Designing an antibody Fv against a cytochrome b5 domain protein

The target is a cytochrome b5 heme-binding domain-containing protein from Bacillota, or possibly one domain of it.

Target sequence: MRLNMAQTFTKEELKQYDGQDGRKAYVAIDGTVYDLTDVPAWQGGKHHGQMAGNDLSEVIKKAPHQKSVLAKLPVVGTLTD

Starting heavy and light variable domains: VH: QVQLQESGPGLVKPSETLSLTCTVSGFSISDYNLHWVRQAPGKGLEWLGVINSDGTTKYNTPFTSRLTISVDTSKNQFSLKLSSVTAADTAVYYCARFIASGDYHWGQGTLVTVSS VL: EIVLTQSPDFQSVTPKEKVTITCRASQSVGRDLHWYQQKPDQSPKLLIKHASTLQSGIPSRFSGSGSGTDFTLTINSLEAEDAATYYCQQTLKRPLTFGQGTKLEIK

Structure prediction before any mutation:
Amino acid sequence: MRLNMAQTFTKEELKQYDGQDGRKAYVAIDGTVYDLTDVPAWQGGKHHGQMAGNDLSEVIKKAPHQKSVLAKLPVVGTLTD
Amino acid sequence: QVQLQESGPGLVKPSETLSLTCTVSGFSISDYNLHWVRQAPGKGLEWLGVINSDGTTKYNTPFTSRLTISVDTSKNQFSLKLSSVTAADTAVYYCARFIASGDYHWGQGTLVTVSS
Amino acid sequence: EIVLTQSPDFQSVTPKEKVTITCRASQSVGRDLHWYQQKPDQSPKLLIKHASTLQSGIPSRFSGSGSGTDFTLTINSLEAEDAATYYCQQTLKRPLTFGQGTKLEIK
Repeated sequence: MRLNMAQTFTKEELKQYDGQDGRKAYVAIDGTVYDLTDVPAWQGGKHHGQMAGNDLSEVIKKAPHQKSVLAKLPVVGTLTD
Repeated sequence: QVQLQESGPGLVKPSETLSLTCTVSGFSISDYNLHWVRQAPGKGLEWLGVINSDGTTKYNTPFTSRLTISVDTSKNQFSLKLSSVTAADTAVYYCARFIASGDYHWGQGTLVTVSS
Repeated sequence: EIVLTQSPDFQSVTPKEKVTITCRASQSVGRDLHWYQQKPDQSPKLLIKHASTLQSGIPSRFSGSGSGTDFTLTINSLEAEDAATYYCQQTLKRPLTFGQGTKLEIK
């Protein structure tokens, strides 16, 4: 039996992790939530007009090099909606 | 398997610099954010600051002028220096790793007494 | 800075009773609120992470609930070994902050 203890997020819950005002920064890509808090390019929760706290699955399709970078980041959980 | 251990002098004279080292095993310090927390005798827990995996730091506001956190990757160690100490800096000092997966590891703590 | 205020500061309790400790945050911390137990001369021991997730190895009599600003740690049937000081911690926003602590003693 395999247990998955990863945290789950709704899109509404994810919005709290927006990297603003010293908060953690998370993004969802293809159902997976990644921690961007310490990524310099995402300081302040923003990168090329995109905001942490959001599902960026569609946006990342236009930036495949960013997708390979994100694969190296800590996974914090999964998106449920 | 993950371990953090504080070391350094247990007694520091007022106005001098408190200097502590945290030696870690079971992980590379360059992969994680690493924290210092202290607890004055009979008091609560106080976050001092963090050194991020990219080498940047964030210090709690009261300590911004006196605190330096640094890393030595070749020794898998990170350190704390707190300048111009007074008796108010007497505390147990903890190093810690807090990560989003809920792995929250603390060192054993080391008491530092500031006294003449 | 996010201030965490625990209640009560101190409680003397009888074994097997239910104990409730609250933590109120001055602004939302989402679910990034954690509970620790600390006994004299020991480092803090994580009990509950992310408001409600029981840490491995912690007895099931401990539970946590809440989100946003109001959080509760519950001990459903107090054991003598649960006499300790309990702290909440938020990790959403730096500086990280702790509650002032709740000391539990056995009657």

The site on the target spans helix residues E13 and Q16, strand residues Q7, T8, Y26, D35 and V76, and loop residues M5, Y17, D21 to K24, T37, D38, P40 and V75. Antibody residues are labelled heavy or light and numbered sequentially along each chain. Every complex described here is a computed model, and every outcome is a prediction rather than a measurement.

1. What does light T91→Q do in CDR-L3, where the threonine has no assignable partner because the starting design lacks a reliable pose? The variant ranks worse, and the start remains the working design. The longer polar side chain leaves the pose unsettled, so contacts cannot explain the drop.

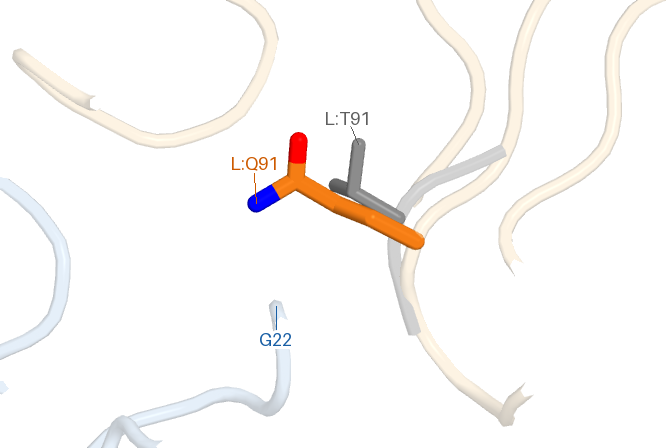
Light T91→Q is shown with target G22, with the old side chain gray, the new one orange and target residues blue. Here and below, any dashes link polar atoms that lie close in one sampled model; the discussion ignores those that don't recur across predictions.

2. How does the charge reversal light D32→R fare, at a CDR-L1 position with no defined contacts? It is expected to hurt and is dropped. The placement stays uncertain, so a preference for negative charge here is only a guess.

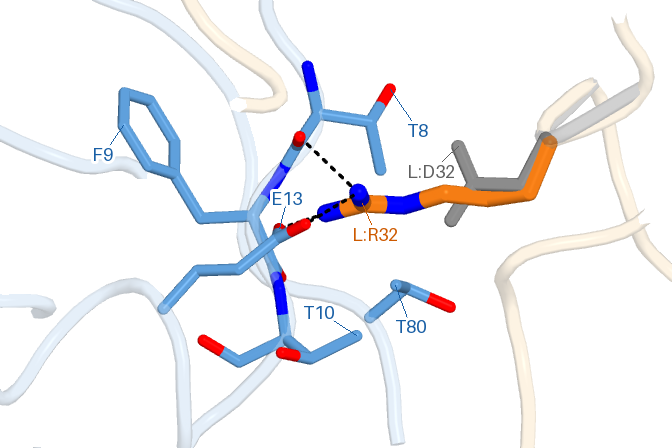
Light D32→R is shown with target T8, F9, T10, E13 and T80.

3. What about light R94→L, which trades a similarly unplaced CDR-L3 arginine for a hydrophobic residue? It is inferior by the score. The lost charge may matter, but there is no dependable pose in which to check.

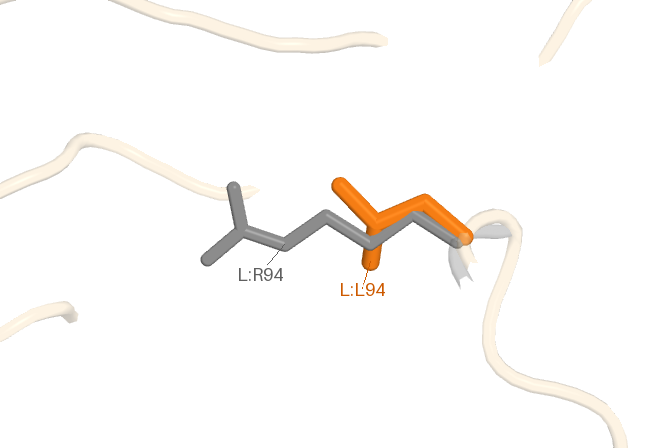
Light R94→L is shown with no target residue near enough to draw.

4. What comes of heavy N52→A/light T91→I, making two polar residues without known partners nonpolar? The pair ranks about the same and is not kept. Light I91 rests against target G22 and R23, while heavy A52, in CDR-H2, finds no lasting contact. The new packing brings no evident net benefit.

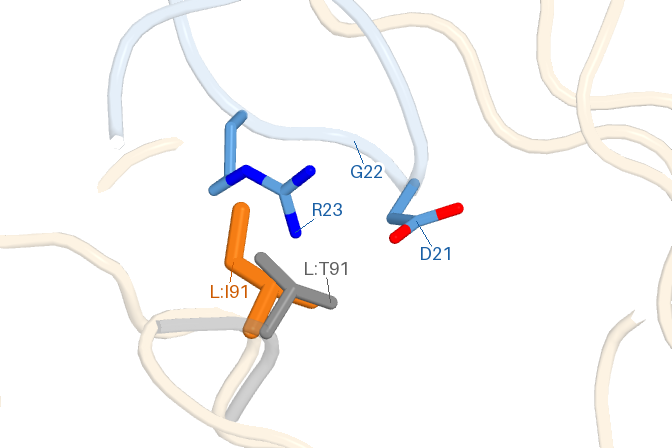
Light T91→I is shown with target D21, G22 and R23.

5. What happens when light G30→V gives a side chain to a CDR-L1 glycine with no established contacts? The variant ranks far better and becomes the working design. Light V30 packs against target E13, Q16 and Y17. Valine probably covers the aromatic ring and neighboring side-chain carbons, and it may also steady a loop that glycine leaves flexible.

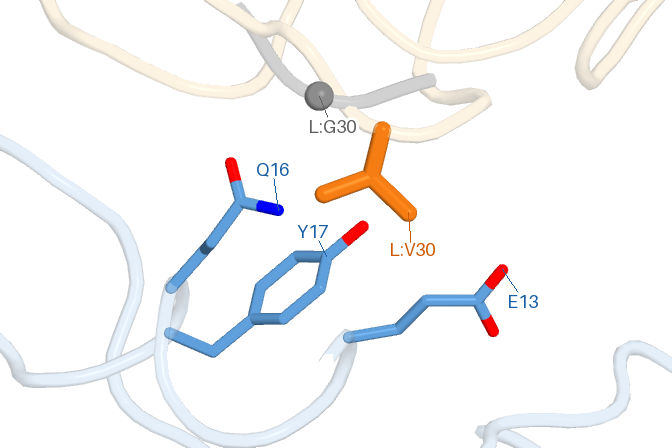
Light G30→V is shown with target E13, Q16 and Y17.

6. With heavy N52 now just grazing target D38, what does heavy N52→R do? It is predicted to be tolerated, with no clear gain, and is not adopted. The arginine lies against target D38 and forms a salt bridge with it. The cost of desolvating the charges and ordering a long side chain may cancel the attraction.

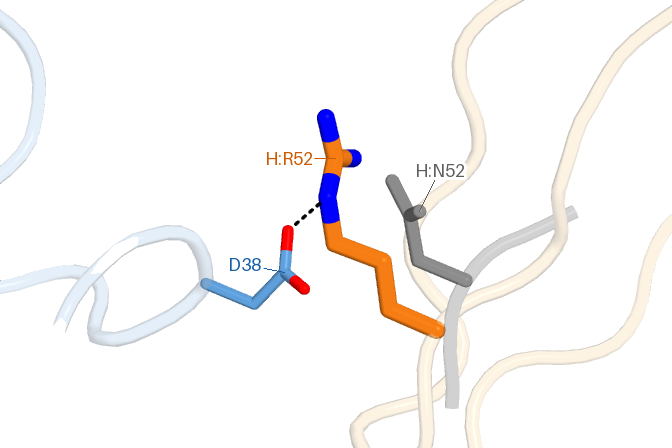
Heavy N52→R is shown with target D38.

7. How does heavy A100→S/light L92→F fare? Beforehand, heavy A100 in CDR-H3 makes a backbone hydrogen bond to target Q7, and light L92 lies against target Y17 and R23 while bonding backbone to backbone with target K24. The variant ranks far worse. The pose shifts: heavy S100 skims target D55 and S57, and light F92 meets target K15 and the backbone of target E12. Hydrogen bonds from heavy N33 to target D38 and light S28 to target Q16 disappear. Either mutation could be responsible.

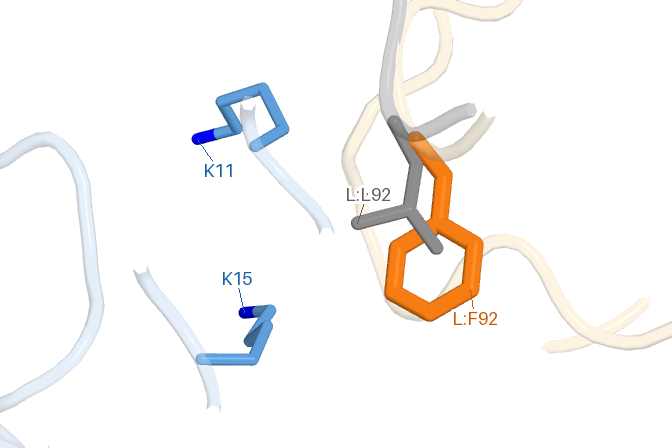
Light L92→F is shown with target K11 and K15.

8. What does heavy A100→S do alone, at the residue whose backbone bonds to target Q7? It is predicted to be severely damaging. The antibody no longer has a reliable placement, suggesting that the added hydroxyl is hard to accommodate or alters the shape of CDR-H3.

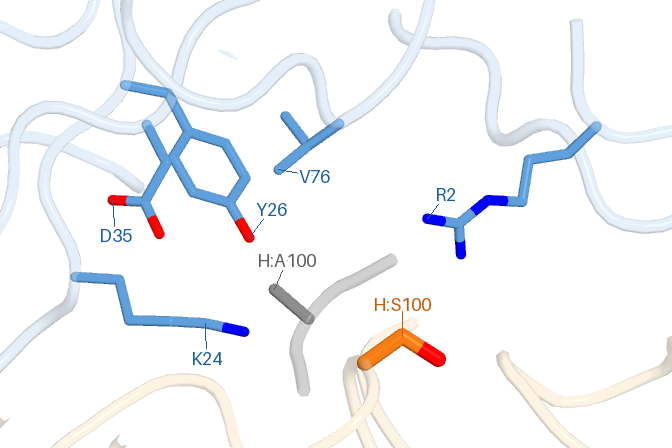
Heavy A100→S, overlaid on the earlier pose, is shown with target R2, K24, Y26, D35 and V76.

9. What about heavy N52→T/light L92→F, changing the asparagine that brushes target D38 and the leucine against target Y17 and R23? The pair is superior by the score and becomes the working design. Heavy T52 packs against target D38. Light F92 retains the leucine's contacts and also reaches target Q16, while light T91 gains a hydrogen bond to target K24. Fuller packing plausibly helps, though neither mutation can take sole credit.

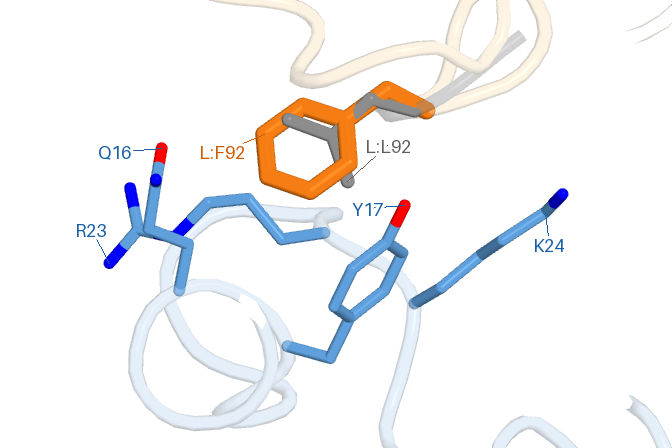
Light L92→F is shown with target Q16, Y17, R23 and K24.

10. How does heavy A100→S behave in this new background, where the alanine's backbone still bonds to target Q7? It again ranks far worse. The pose becomes uncertain once more, so the sensitivity seems to belong to the position itself.

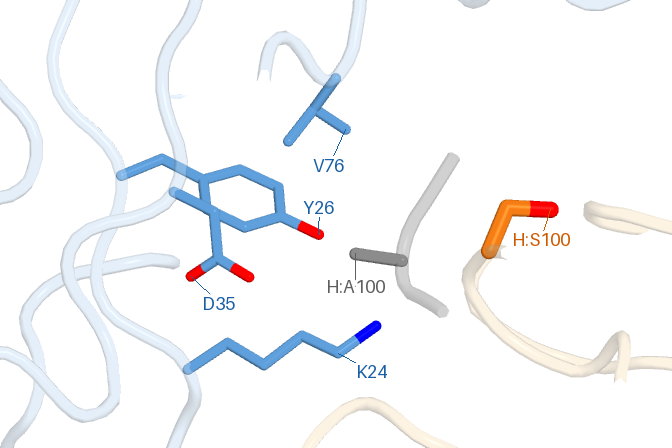
Heavy A100→S, overlaid on the earlier pose, is shown with target K24, Y26, D35 and V76.

11. What follows from heavy I99→D, at a CDR-H3 residue with no persistent target contact? The variant is about level by the score and is not kept. The aspartate finds no steady partner either, which may explain the tolerance. Elsewhere, heavy A100 gains packing against target D35, and light T91 loses a hydrogen bond to target K24.

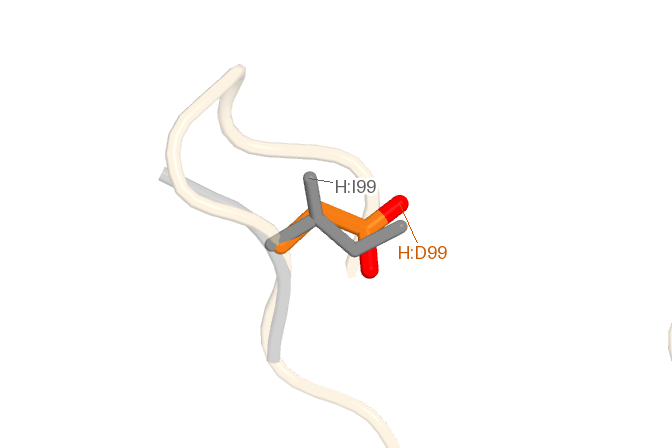
Heavy I99→D is shown with no target residue near enough to draw.

12. What does light V30→W/light R31→T do? The valine sits against target E13, Q16 and Y17, while the arginine forms a salt bridge with target E13 and bonds to the backbone of target T8. The pair is expected to hurt greatly. In a different pose, light W30 lies on target Q7 and light T31 scarcely reaches target K24. Excess bulk, the lost charge or both could be the cause.

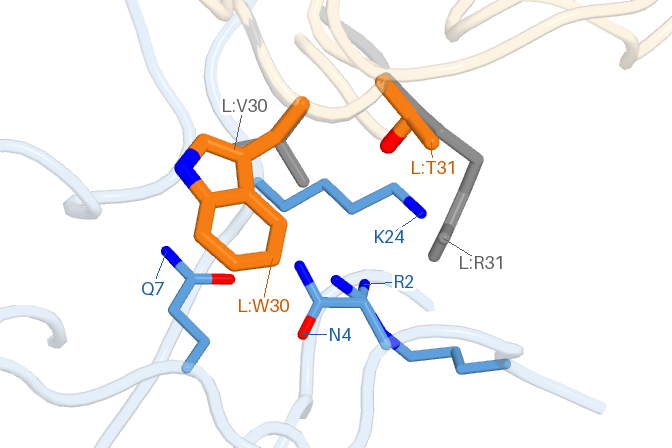
Light V30→W/light R31→T is shown with target R2, N4, Q7 and K24.

13. What about heavy A100→S/heavy S101→I, altering the alanine bonded to target Q7 and a serine that lightly brushes target M5, Q7 and V75? The variant ranks worse. Heavy S100 packs against target V76, and heavy I101 only grazes target V75 and V76. The drop is smaller than with heavy A100→S alone, so isoleucine may partly compensate near these hydrophobic residues.

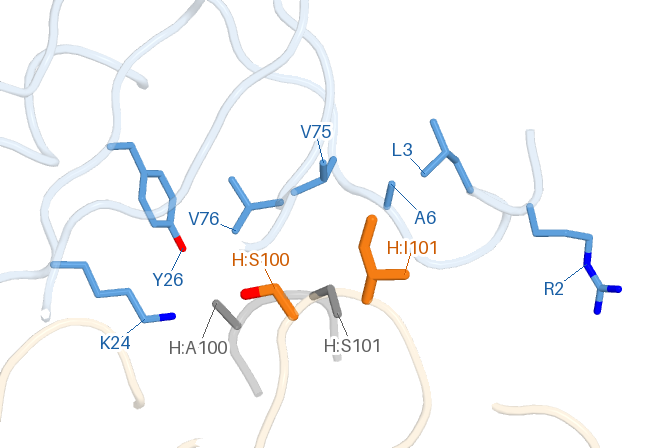
Heavy A100→S/heavy S101→I is shown with target residues including K24, Y26, V75 and V76.

14. How does light R31→K fare, given the arginine's links to target E13 and the backbone of target T8? It is predicted to be tolerated, ranking about the same, and arginine stays. Lysine preserves the salt bridge without the hydrogen bond, suggesting that the positive charge is what counts.

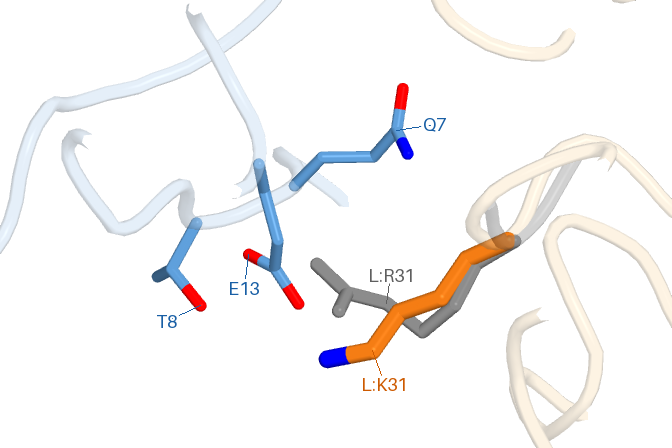
Light R31→K is shown with target Q7, T8 and E13.

15. What happens with light D32→F, where the aspartate packs and hydrogen bonds with target Y17 and forms a salt bridge with target K24? The variant is far inferior by the score. The pose changes, leaving the ring against target Y17 and R23. Aromatic packing apparently cannot replace the polar pairings.

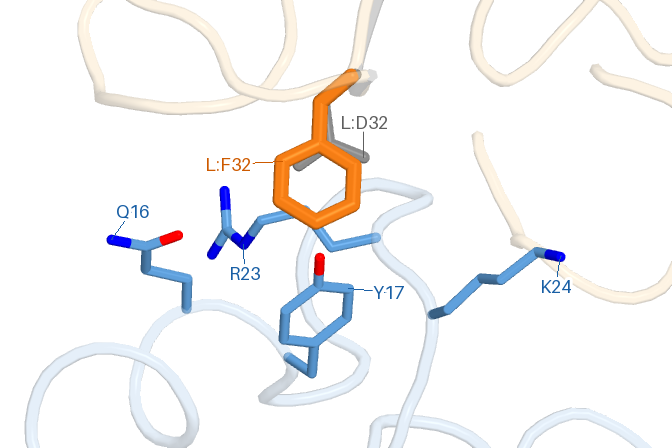
Light D32→F is shown with target Q16, Y17, R23 and K24.

16. And light D32→V/light R94→H? The aspartate engages target Y17 and K24, while the arginine forms a salt bridge with target D38 and bonds backbone to backbone with target G22. The pair is predicted to be highly damaging. The antibody sits differently, with light V32 against target R23 and light H94 hydrogen bonded to target D21. Losing both salt bridges probably removes what orients it, though their shares cannot be separated.

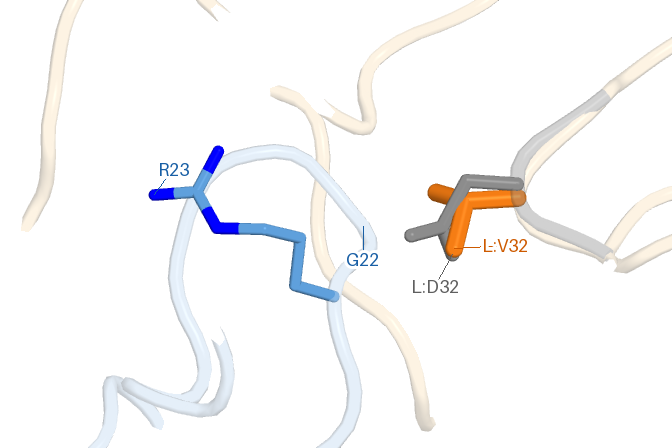
Light D32→V is shown with target G22 and R23.

17. What does heavy S101→E/light R94→Y do, replacing the serine near target M5, Q7 and V75 and the arginine paired with target D38? It ranks worse. Heavy E101 brings negative charge close to target D35. Light Y94 keeps the backbone bond to target G22 but forfeits the salt bridge, and light T91 loses a hydrogen bond to target K24. Both repulsion and lost attraction may contribute.

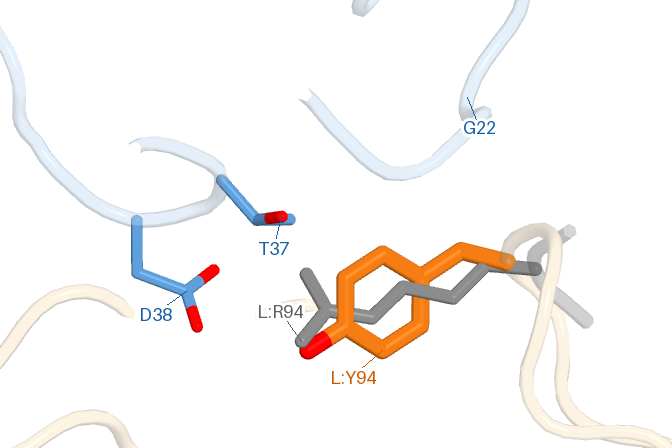
Light R94→Y is shown with target G22, T37 and D38.

The best design is variant 9, carrying heavy N52→T/light G30→V/light L92→F. It ranks far better than the start, and its interface is predicted with confidence.

Final sequences: VH: QVQLQESGPGLVKPSETLSLTCTVSGFSISDYNLHWVRQAPGKGLEWLGVITSDGTTKYNTPFTSRLTISVDTSKNQFSLKLSSVTAADTAVYYCARFIASGDYHWGQGTLVTVSS VL: EIVLTQSPDFQSVTPKEKVTITCRASQSVVRDLHWYQQKPDQSPKLLIKHASTLQSGIPSRFSGSGSGTDFTLTINSLEAEDAATYYCQQTFKRPLTFGQGTKLEIK

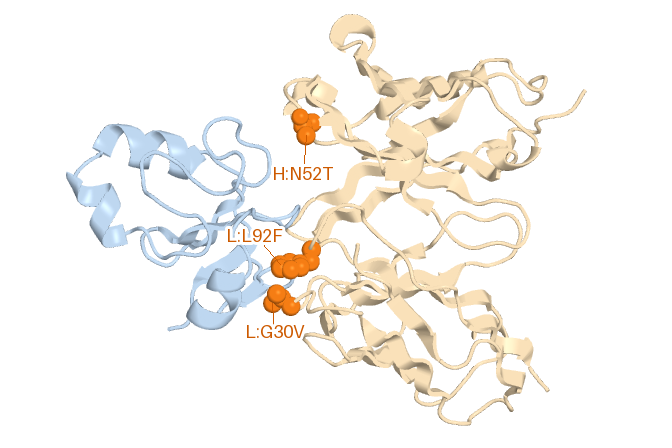
The final complex shows the target in pale blue and the antibody in pale orange, with side chains that differ from the start as orange spheres.

What does this target want from a binder? The predictions favor an interface led by the light chain, with a compact hydrophobic residue at light 30 against target E13, Q16 and Y17, and a larger one, such as phenylalanine, at light 92 against target Y17 and R23. Around these, they favor complementary charges: arginine or lysine at light 31 for target E13, aspartate at light 32 for target K24, and arginine at light 94 for target D38.

Modelled hydrogen bonds add support, from the CDR-L3 backbone to target G22 and K24, light S28 to target Q16, light H50 to target Q7, and heavy N33 to target D38. Alanine is favored at heavy 100, while heavy 52 and 99 appear more permissive. The predictions argue against glycine at light 30, serine at heavy 100, and giving up the charges at light 32 or 94. Tryptophan at light 30 and glutamate at heavy 101 are also suspect, though each appears only alongside another mutation.